Designing an antibody against a DUF952 protein

A tyrosine on one of the target's helices lies where both chains of the starting antibody can reach it. The target is a DUF952 domain-containing protein from Rhodobacterales, and the binder is an antibody Fv. Nothing here is measured in a laboratory; every structure and change in binding is computed.

Target sequence: MRIYKILRAEEWAALEGAGETPGAPIDVADGYVHFSTAAQAAETAAKYFAGVDGLVLAAMDANALGDALKWEVSRGGDKFPHLYGPLRRADVIWHAPLPVKDGAHVFPEGM

Starting antibody: VH: QVQLQQSGPRLVRPSQTLSLTCAISGDSVTASGVHWSWIRQSPSRGLEWLGRTSYRGVWRNDYAVSVKSRITVNPDTSRNQFTLQLNSVTPEDTALYYCARLPGPDDDPDNEYWGQGTLVTVSS VL: QSALTQPASVSGSPGQSITISCTGTSSGDGELSIVTWYQQHPDKAPKVLLYYDTQRASGVSSRFSGSKSGNTASLTISGLQAEDQADYHCSSLTSDGLLVFGGGTKLTVL

In silico complex, binder last:
């Protein structure tokens, strides 16, 4: 199953440079890296990243992350994918820019 | 609607333990991923985050470096509340103490709530 | 002292725009990450204005806006009104996920 992380430009650059990251500071505060499904990603962008340029969408396979990936109840009673471990550059299948057009982020086809 | 109601003594003597309680209505202290925090405010230091407790299958506590050796934040699931204990207080611990519900990234960002504040004086 | 630096006071006249800065340190754990801005009126708890650097909380006027560049975040209040007279605080997370606040800024509307 495909899962996604929305990263700020500087967060993506840090992941590329170091090869791994414990996540954004809020992920560190919670103790796990937060991800979205395809169905969840647009709401996350609208709530937390409205109008933000330079975002990167990174795609991973949930199955490749093994037992460290857990599906846990959060916002609205829905389950969200949480990684209890570092996000590794090698686990990113693809990444793409997430530009703003007409007041919303444009997501790539094939999600 | 979520409300946070604080209680506890307003005067504490130096070297004693400061203990405050934050009672929660409209939500559960076991709400997943919520940061149940204590923050204090003084004219000389401004706002100062002290620590938190949070639950996701297990309890996790995090504390500010400045108070880590003296602080405990404890949940009480049976009374739906959480507490602050600050040991070995000095007059520099005199402050207005707040409890707060700070939302996590999977939570609604509008679900931040603060208690009414408790002014605690540490004096002989 | 405070981990984040804010000016102690700022003033402006009704209708003007003002900006309040929040600066982290240049060293590791003191650099800004995600920034929250709070408004605090006398005898009240702080209220969130902006979260995640730039995102307005529900019900907050579009007169309030945020930006962040390098290690400095800014809160801008346009069309200043008497009701904006309050204390303003910034907060950020350290690299270890601990919360830190700025020293606060008293805004006076003249």
């Amino acid at each position: 199953m495909r899962i996604y992380k929305i990263l700020r430009a500087e967060e993506w650059a840090a992941l590329e440079g170091a090869g791994e990251t414990p996540g954004a500071p809020i992920d560190v505060a919670d103790g796990y890296v937060h991800f979205s499904t395809a169905a969840q990603a647009a709401e996350t962008a609208a709530k937390y990243f409205a109008g933000v340029d330079g975002l990167v969408l990174a795609a991973m396979d949930a199955n490749a992350l093994g037992d460290a990936l857990k599906w846990e109840v959060s916002r609205g009673g829905d389950k969200f994918p949480h990684l209890y471990g570092p996000l590794r550059r090698a686990d990113v299948i693809w990444h793409a820019p997430l530009p703003v057009k007409d007041g919303a982020h444009v997501f790539p086809e094939g999600m | 609607q979520v409300q946070l109601q604080q209680s506890g003594p307003r005067l504490v003597r130096p070297s004693q333990t400061l203990s405050l309680t934050c009672a929660i209505s409209g939500d559960s202290v076991t709400a997943s991923g919520v940061h149940w925090s204590w923050i204090r405010q003084s004219p000389s230091r401004g706002l100062e985050w002290l620590g938190r407790t949070s639950y996701r299958g297990v309890w996790r506590n995090d504390y500010a470096v400045s108070v880590k050796s003296r602080i405990t934040v404890n949940p009480d699931t049976s009374r739906n509340q959480f507490t602050l204990q600050l040991n070995s207080v000095t007059p520099e611990d005199t402050a207005l103490y707040y409890c707060a519900r700070l939302p996590g990234p999977d939570d609604d960002p509008d679900n931040e709530y603060w208690g009414q504040g408790t002014l605690v004086t540490v004096s002989s | 002292q405070s981990a984040l630096t804010q000016p102690a006071s700022v003033s402006g006249s009704p209708g003007q725009s003002i900006t309040i800065s929040c600066t982290g340190t240049s060293s590791g754990d003191g650099e800004l990450s995600i920034v929250t801005w709070y408004q605090q009126h006398p005898d009240k708890a702080p209220k969130v204005l902006l979260y995640y650097d730039t995102q307005r909380a529900s019900g907050v006027s579009s007169r309030f806006s945020g930006s962040k560049s390098g290690n400095t975040a800014s809160l801008t209040i346009s069309g200043l009104q008497a009701e904006d007279q309050a204390d303003y605080h910034c907060s950020s997370l350290t690299s270890d996920g601990l919360l830190v606040f700025g020293g606060g800024t008293k805004l006076t509307v003249l």

Numbering runs sequentially along each chain, with no antibody scheme. Antibody residues are marked heavy-chain or light-chain, and all others belong to the target.

1. The first trial pairs heavy-chain G to L at position 33 with light-chain D to N at position 96. The glycine grazes target D30 and Y32, and the aspartate brushes V28. Would you agree that this variant binds better than the start? The prediction disagrees; it binds worse. The leucine rests against D30, Y32 and H34, while the asparagine still only brushes V28. Heavy-chain R56 loses its hydrogen bond to the V73 backbone and light-chain Y51 leaves Y48, perhaps outweighing the new packing. Neither edit is kept.

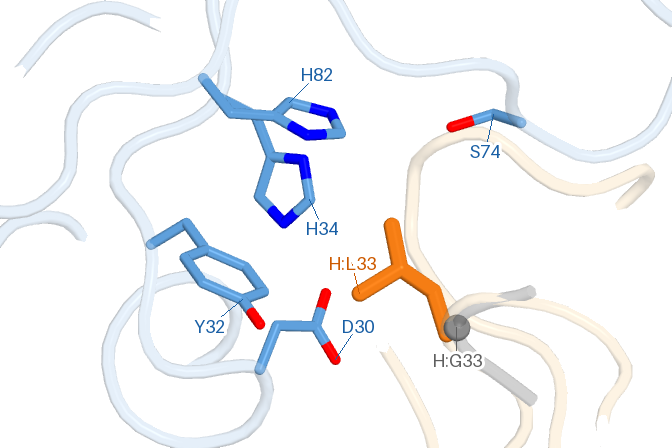
Heavy-chain G to L at position 33, with the old side chain gray, the new one orange, and target D30, Y32, H34, S74 and H82 blue. Throughout, dashed lines are the polar contacts of just the one model drawn; some don't hold up in repeat predictions, and the text doesn't count them.

2. Heavy-chain R56 forms a salt bridge with target E72 and hydrogen bonds with Y32, S74 and the V73 backbone, while heavy-chain R60 bonds to the D30 backbone. Could heavy-chain R to N at position 56 and R to F at position 60 weaken the interaction? Yes, they are predicted to. The asparagine touches Y32 and bonds to Y84, but the phenylalanine hardly reaches D30. Losing the arginines' polar contacts is a likely cause, and both edits are dropped.

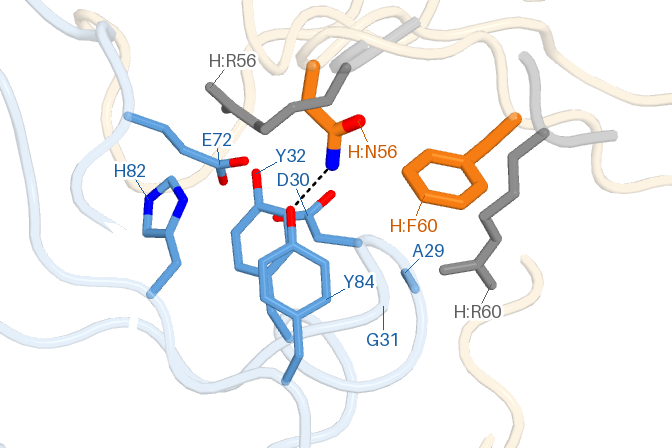
Heavy-chain R to N at position 56 and R to F at position 60, with target D30, Y32, E72 and Y84.

3. Light-chain Y52 lies against target Y48, the helical tyrosine, and its backbone hydrogen-bonds to R8. Briefly, what does light-chain Y to Q at position 52 do? It impairs predicted binding. Glutamine still meets Y48, but the R8 bond goes, as does light-chain Y51's packing with Y48. A flexible amide may support this patch less well than a ring. The tyrosine stays.

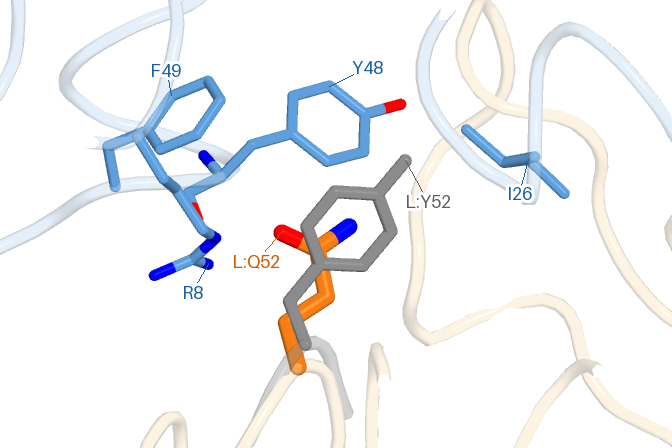
Light-chain Y to Q at position 52, with target R8, I26, Y48 and F49.

4. Suppose heavy-chain G to F at position 33, replacing the glycine that skims target D30 and Y32, makes a better binder. Do you agree? The prediction does. The ring settles against Y32, V73 and H82, while nearby hydrogen bonds rearrange. A flat aromatic face probably suits the tyrosine and histidine rings, filling space that glycine leaves empty. This becomes the best design so far.

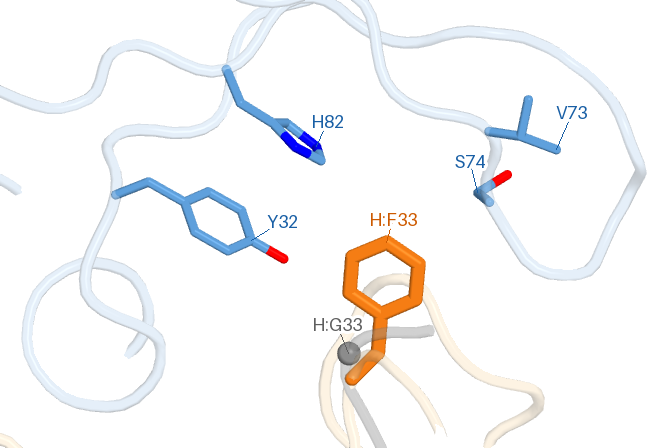
Heavy-chain G to F at position 33, with target Y32, V73, S74 and H82.

5. Light-chain I34 sits against target I26. Could light-chain I to F at position 34 weaken the interaction? That is unlikely; computed binding stays similar. The ring keeps I26 and adds Y48, but the extra contact brings no clear benefit, so the edit is set aside.

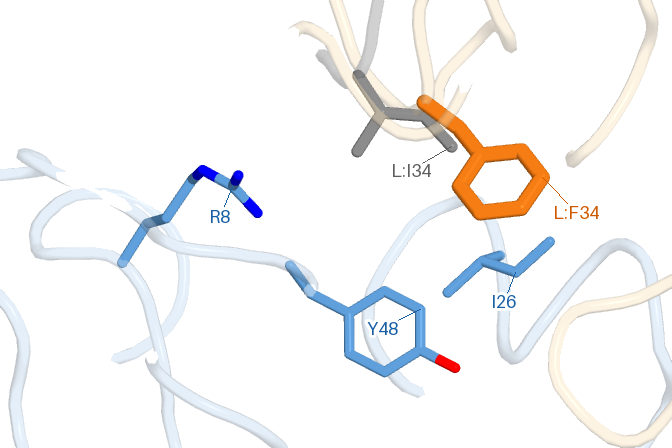
Light-chain I to F at position 34, with target R8, I26 and Y48.

6. Light-chain D96 only just reaches target V28. What does light-chain D to N at position 96 do by itself? It has no appreciable predicted effect and is not kept. Asparagine is just as peripheral, so this charge seems to matter little. That suggests the leucine is the costly edit in trial 1, although the background differs.

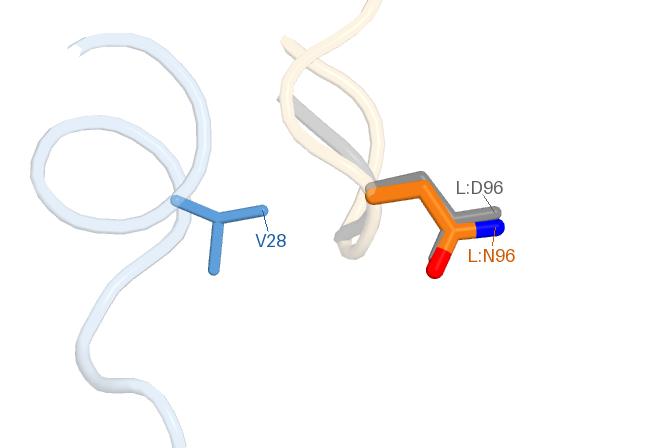
Light-chain D to N at position 96, with target V28.

7. Light-chain E31 has no lasting target contact, and light-chain I34 touches I26. Would you agree that light-chain E to R at position 31, together with I to F at position 34, beats the best design so far? Yes, the pair is predicted to bind better. The arginine grazes target E10, and the ring meets R8, I26, Y48 and F49. Since phenylalanine alone makes little difference, the arginine appears to help, by itself or with the ring, perhaps by replacing a negative charge near E10 with a positive one. Both edits carry forward.

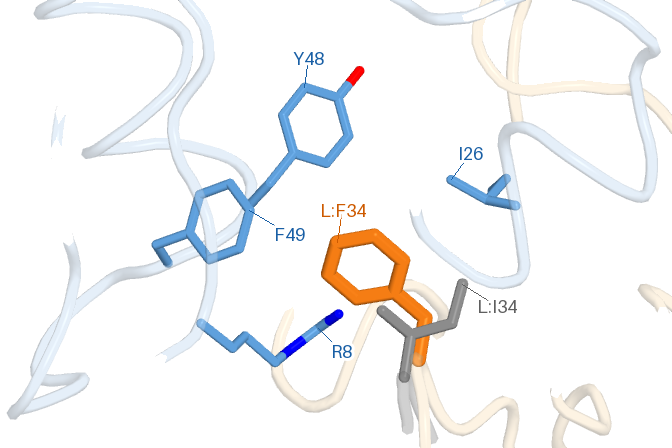
Light-chain I to F at position 34, with target R8, I26, Y48 and F49.

8. Heavy-chain D106 hydrogen-bonds to target Y32, H34, H82 and the R75 backbone, close to the like charge of D30. Light-chain S33 rests on P25. Could heavy-chain D to N at position 106 with light-chain S to Q at position 33 weaken the interaction? Yes, predicted binding falls sharply. Glutamine keeps P25, but asparagine loses the Y32 bond, and light-chain F34 parts from Y48 and F49. The polar cluster may need a carboxylate despite D30, though either edit could be responsible. Both are discarded.

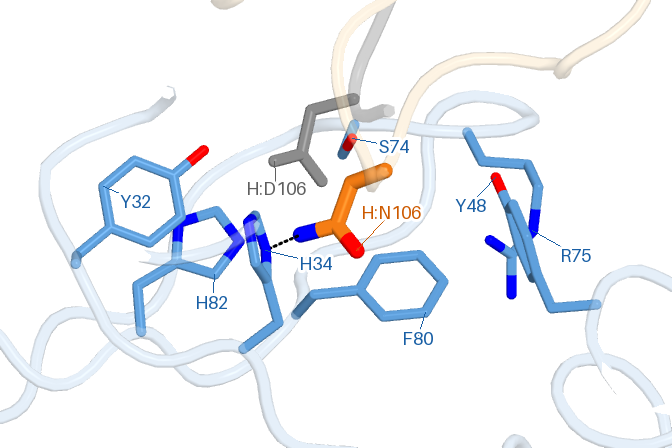
Heavy-chain D to N at position 106, with target Y32, H34, S74, R75 and H82.

9. Light-chain Y52 still leans on target Y48. In short, how does light-chain Y to T at position 52 affect binding? It is predicted to impair it severely. Threonine touches Y48, but light-chain F34 loses that residue and heavy-chain D106 loses its bond to Y32. As with glutamine, removing the ring seems to unsettle other contacts. The edit is rejected.

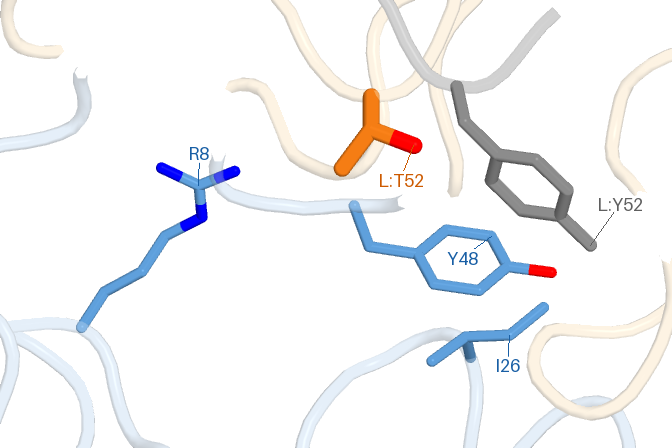
Light-chain Y to T at position 52, with target R8, I26 and Y48.

10. Light-chain F34 nestles among target R8, I26, Y48 and F49. Suppose light-chain F to Y at position 34 gives a better binder. Do you agree? The prediction disagrees; it binds far worse. The tyrosine hydrogen-bonds to E11 and lies along A24, P25 and I26, away from Y48 and F49. The hydroxyl may draw the bulky ring into a position that disturbs the wider interface, where heavy-chain R56 loses its salt bridge to E72. Phenylalanine stays.

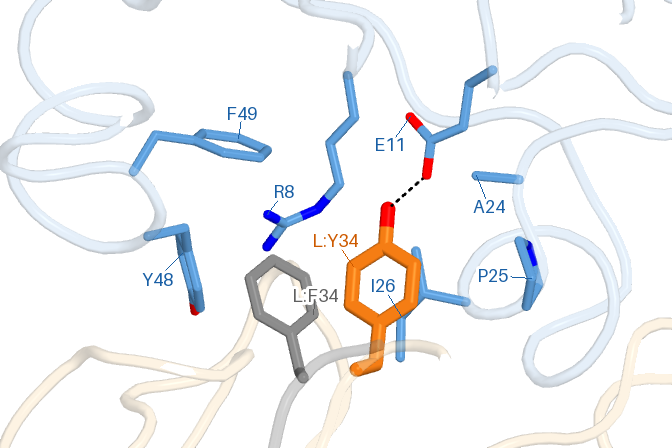
Light-chain F to Y at position 34, with target E11, A24, P25, I26, Y48 and F49.

11. Heavy-chain P105 contacts target I26, D30 and H34. Could heavy-chain P to L at position 105 weaken the interaction? That is unlikely; it is expected to strengthen it. Leucine keeps I26 and H34, reaches Y48, and makes a backbone hydrogen bond to D30. Proline lacks a backbone NH, so the gain plausibly combines a new donor with wider hydrophobic packing. The edit joins the best design so far.

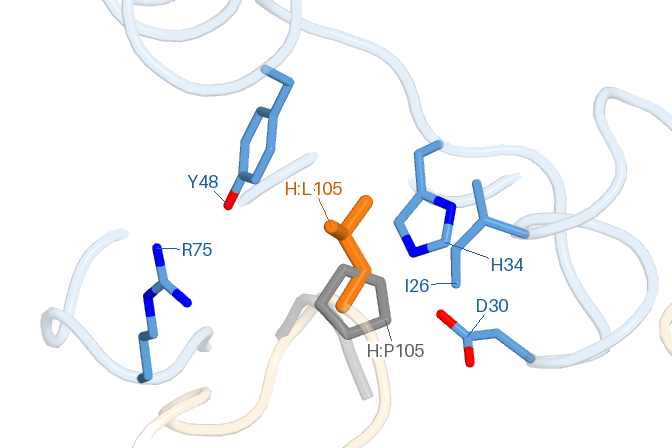
Heavy-chain P to L at position 105, with target I26, D30, H34, Y48 and R75.

12. Heavy-chain D107 brushes target R75, and light-chain Y52 lies against Y48. What do heavy-chain D to E at position 107 and light-chain Y to R at position 52 do together? They greatly impair modelled binding. Glutamate still hardly reaches R75, while arginine meets Y48 but brings a like charge near R75. Heavy-chain L105 also loses H34 and Y48. Repulsion and the missing ring are plausible causes, though the edits are not separated. Neither is kept.

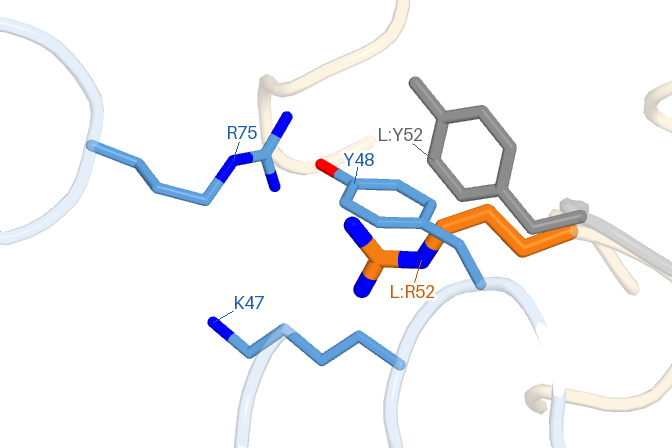
Light-chain Y to R at position 52, with target K47, Y48 and R75.

13. Light-chain S95 makes glancing contact with target P25 and V28. Would you agree that light-chain S to Y at position 95 gives a better binder? The prediction has it about equal. Tyrosine touches the same residues just as lightly, so its bulk apparently finds nothing to fill. Serine remains.

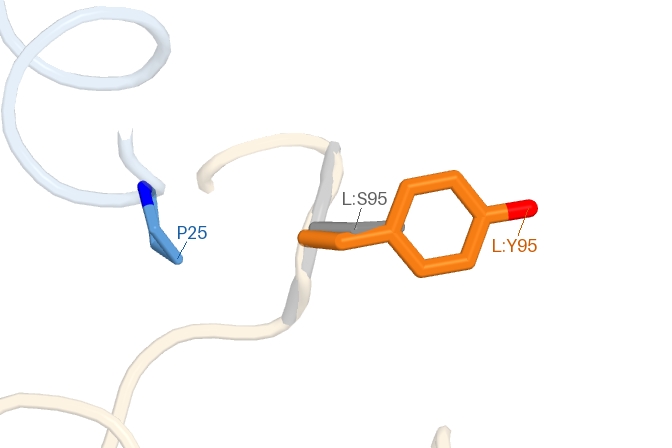
Light-chain S to Y at position 95, with target P25.

14. Light-chain S33 sits against target P25. Could light-chain S to R at position 33 weaken the interaction? Yes, weaker binding is predicted. Arginine keeps P25 without gaining a partner, and light-chain L93 loses A29. A long side chain may fit poorly here, which could also apply to the glutamine in trial 8. The edit is dropped.

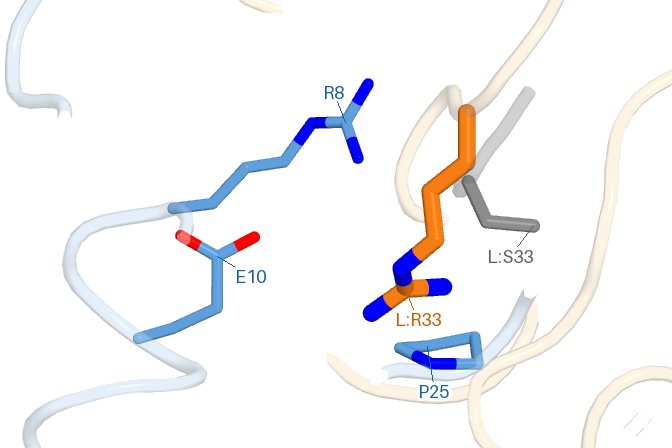
Light-chain S to R at position 33, with target R8, E10 and P25.

15. Light-chain L93 covers target P25, I26 and A29. Briefly, what does light-chain L to H at position 93 do? Predicted binding hardly changes. Histidine keeps P25 and A29 but gives up I26, perhaps cheaply because heavy-chain L105 and light-chain F34 also cover it. Leucine is retained.

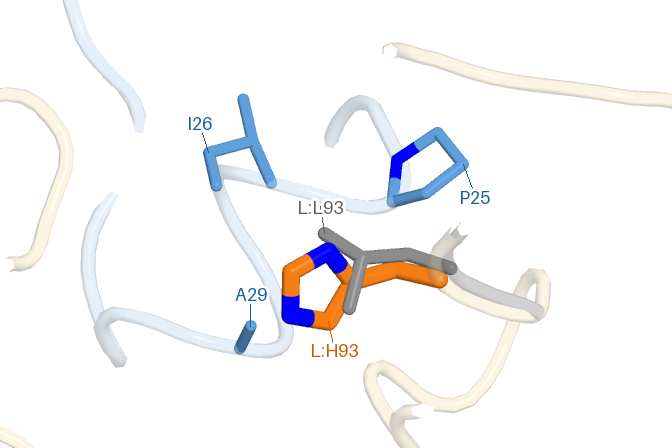
Light-chain L to H at position 93, with target P25, I26 and A29.

16. Heavy-chain L105 touches target I26, H34 and Y48 and bonds to D30, while light-chain F34 meets I26, Y48 and F49. Suppose heavy-chain L to M at position 105 with light-chain F to D at position 34 improves binding. Do you agree? The prediction does not; it is about equal. Methionine reproduces leucine's contacts, while aspartate only skims R8, P25 and I26. The contacts do not explain why losing the ring costs so little. Neither edit is adopted.

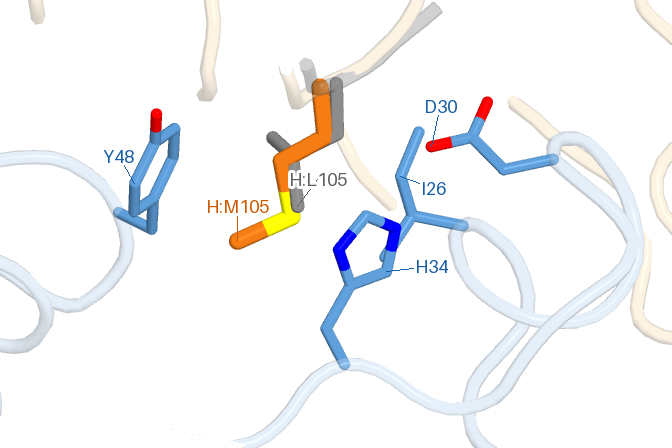
Heavy-chain L to M at position 105, with target I26, D30, H34 and Y48.

The best design overall comes from trial 11. It carries heavy-chain G to F at position 33 and P to L at position 105, plus light-chain E to R at position 31 and I to F at position 34. It is predicted to bind far better than the start, with a confidently modelled interface.

Final antibody: VH: QVQLQQSGPRLVRPSQTLSLTCAISGDSVTASFVHWSWIRQSPSRGLEWLGRTSYRGVWRNDYAVSVKSRITVNPDTSRNQFTLQLNSVTPEDTALYYCARLPGLDDDPDNEYWGQGTLVTVSS VL: QSALTQPASVSGSPGQSITISCTGTSSGDGRLSFVTWYQQHPDKAPKVLLYYDTQRASGVSSRFSGSKSGNTASLTISGLQAEDQADYHCSSLTSDGLLVFGGGTKLTVL

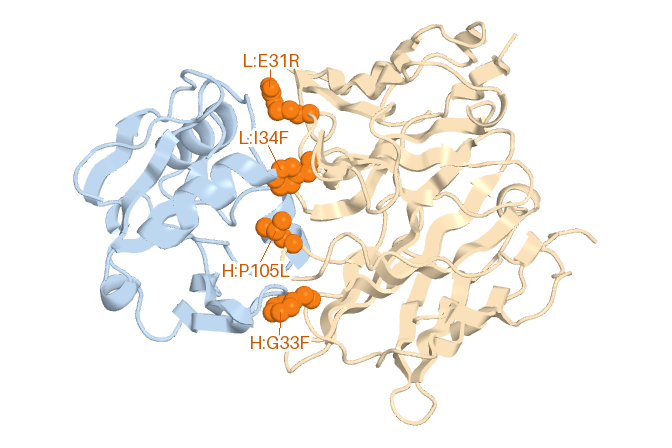
The whole final complex, with the target pale blue, the antibody pale orange, and side chains that differ from the start as orange spheres.

Against this target, the predictions favor an aromatic ring at heavy-chain 33 facing Y32 and H82, and a flexible hydrophobic residue at heavy-chain 105 that covers I26, H34 and Y48 while its backbone bonds to D30. They favor keeping tyrosine at light-chain 52 against Y48 and a small residue at light-chain 33 beside P25. Paired edits lend more tentative support to aspartate at heavy-chain 106, among Y32, H34, S74 and H82, and to arginine at light-chain 31 near E10. Phenylalanine fits light-chain 34, though it may not be essential.

The predictions disfavor tyrosine at light-chain 34, long side chains at light-chain 33, loss of the ring at light-chain 52, and replacing heavy-chain R56 and R60 together. The edits tried at light-chain 93, 95 and 96 offer no clear predicted gain.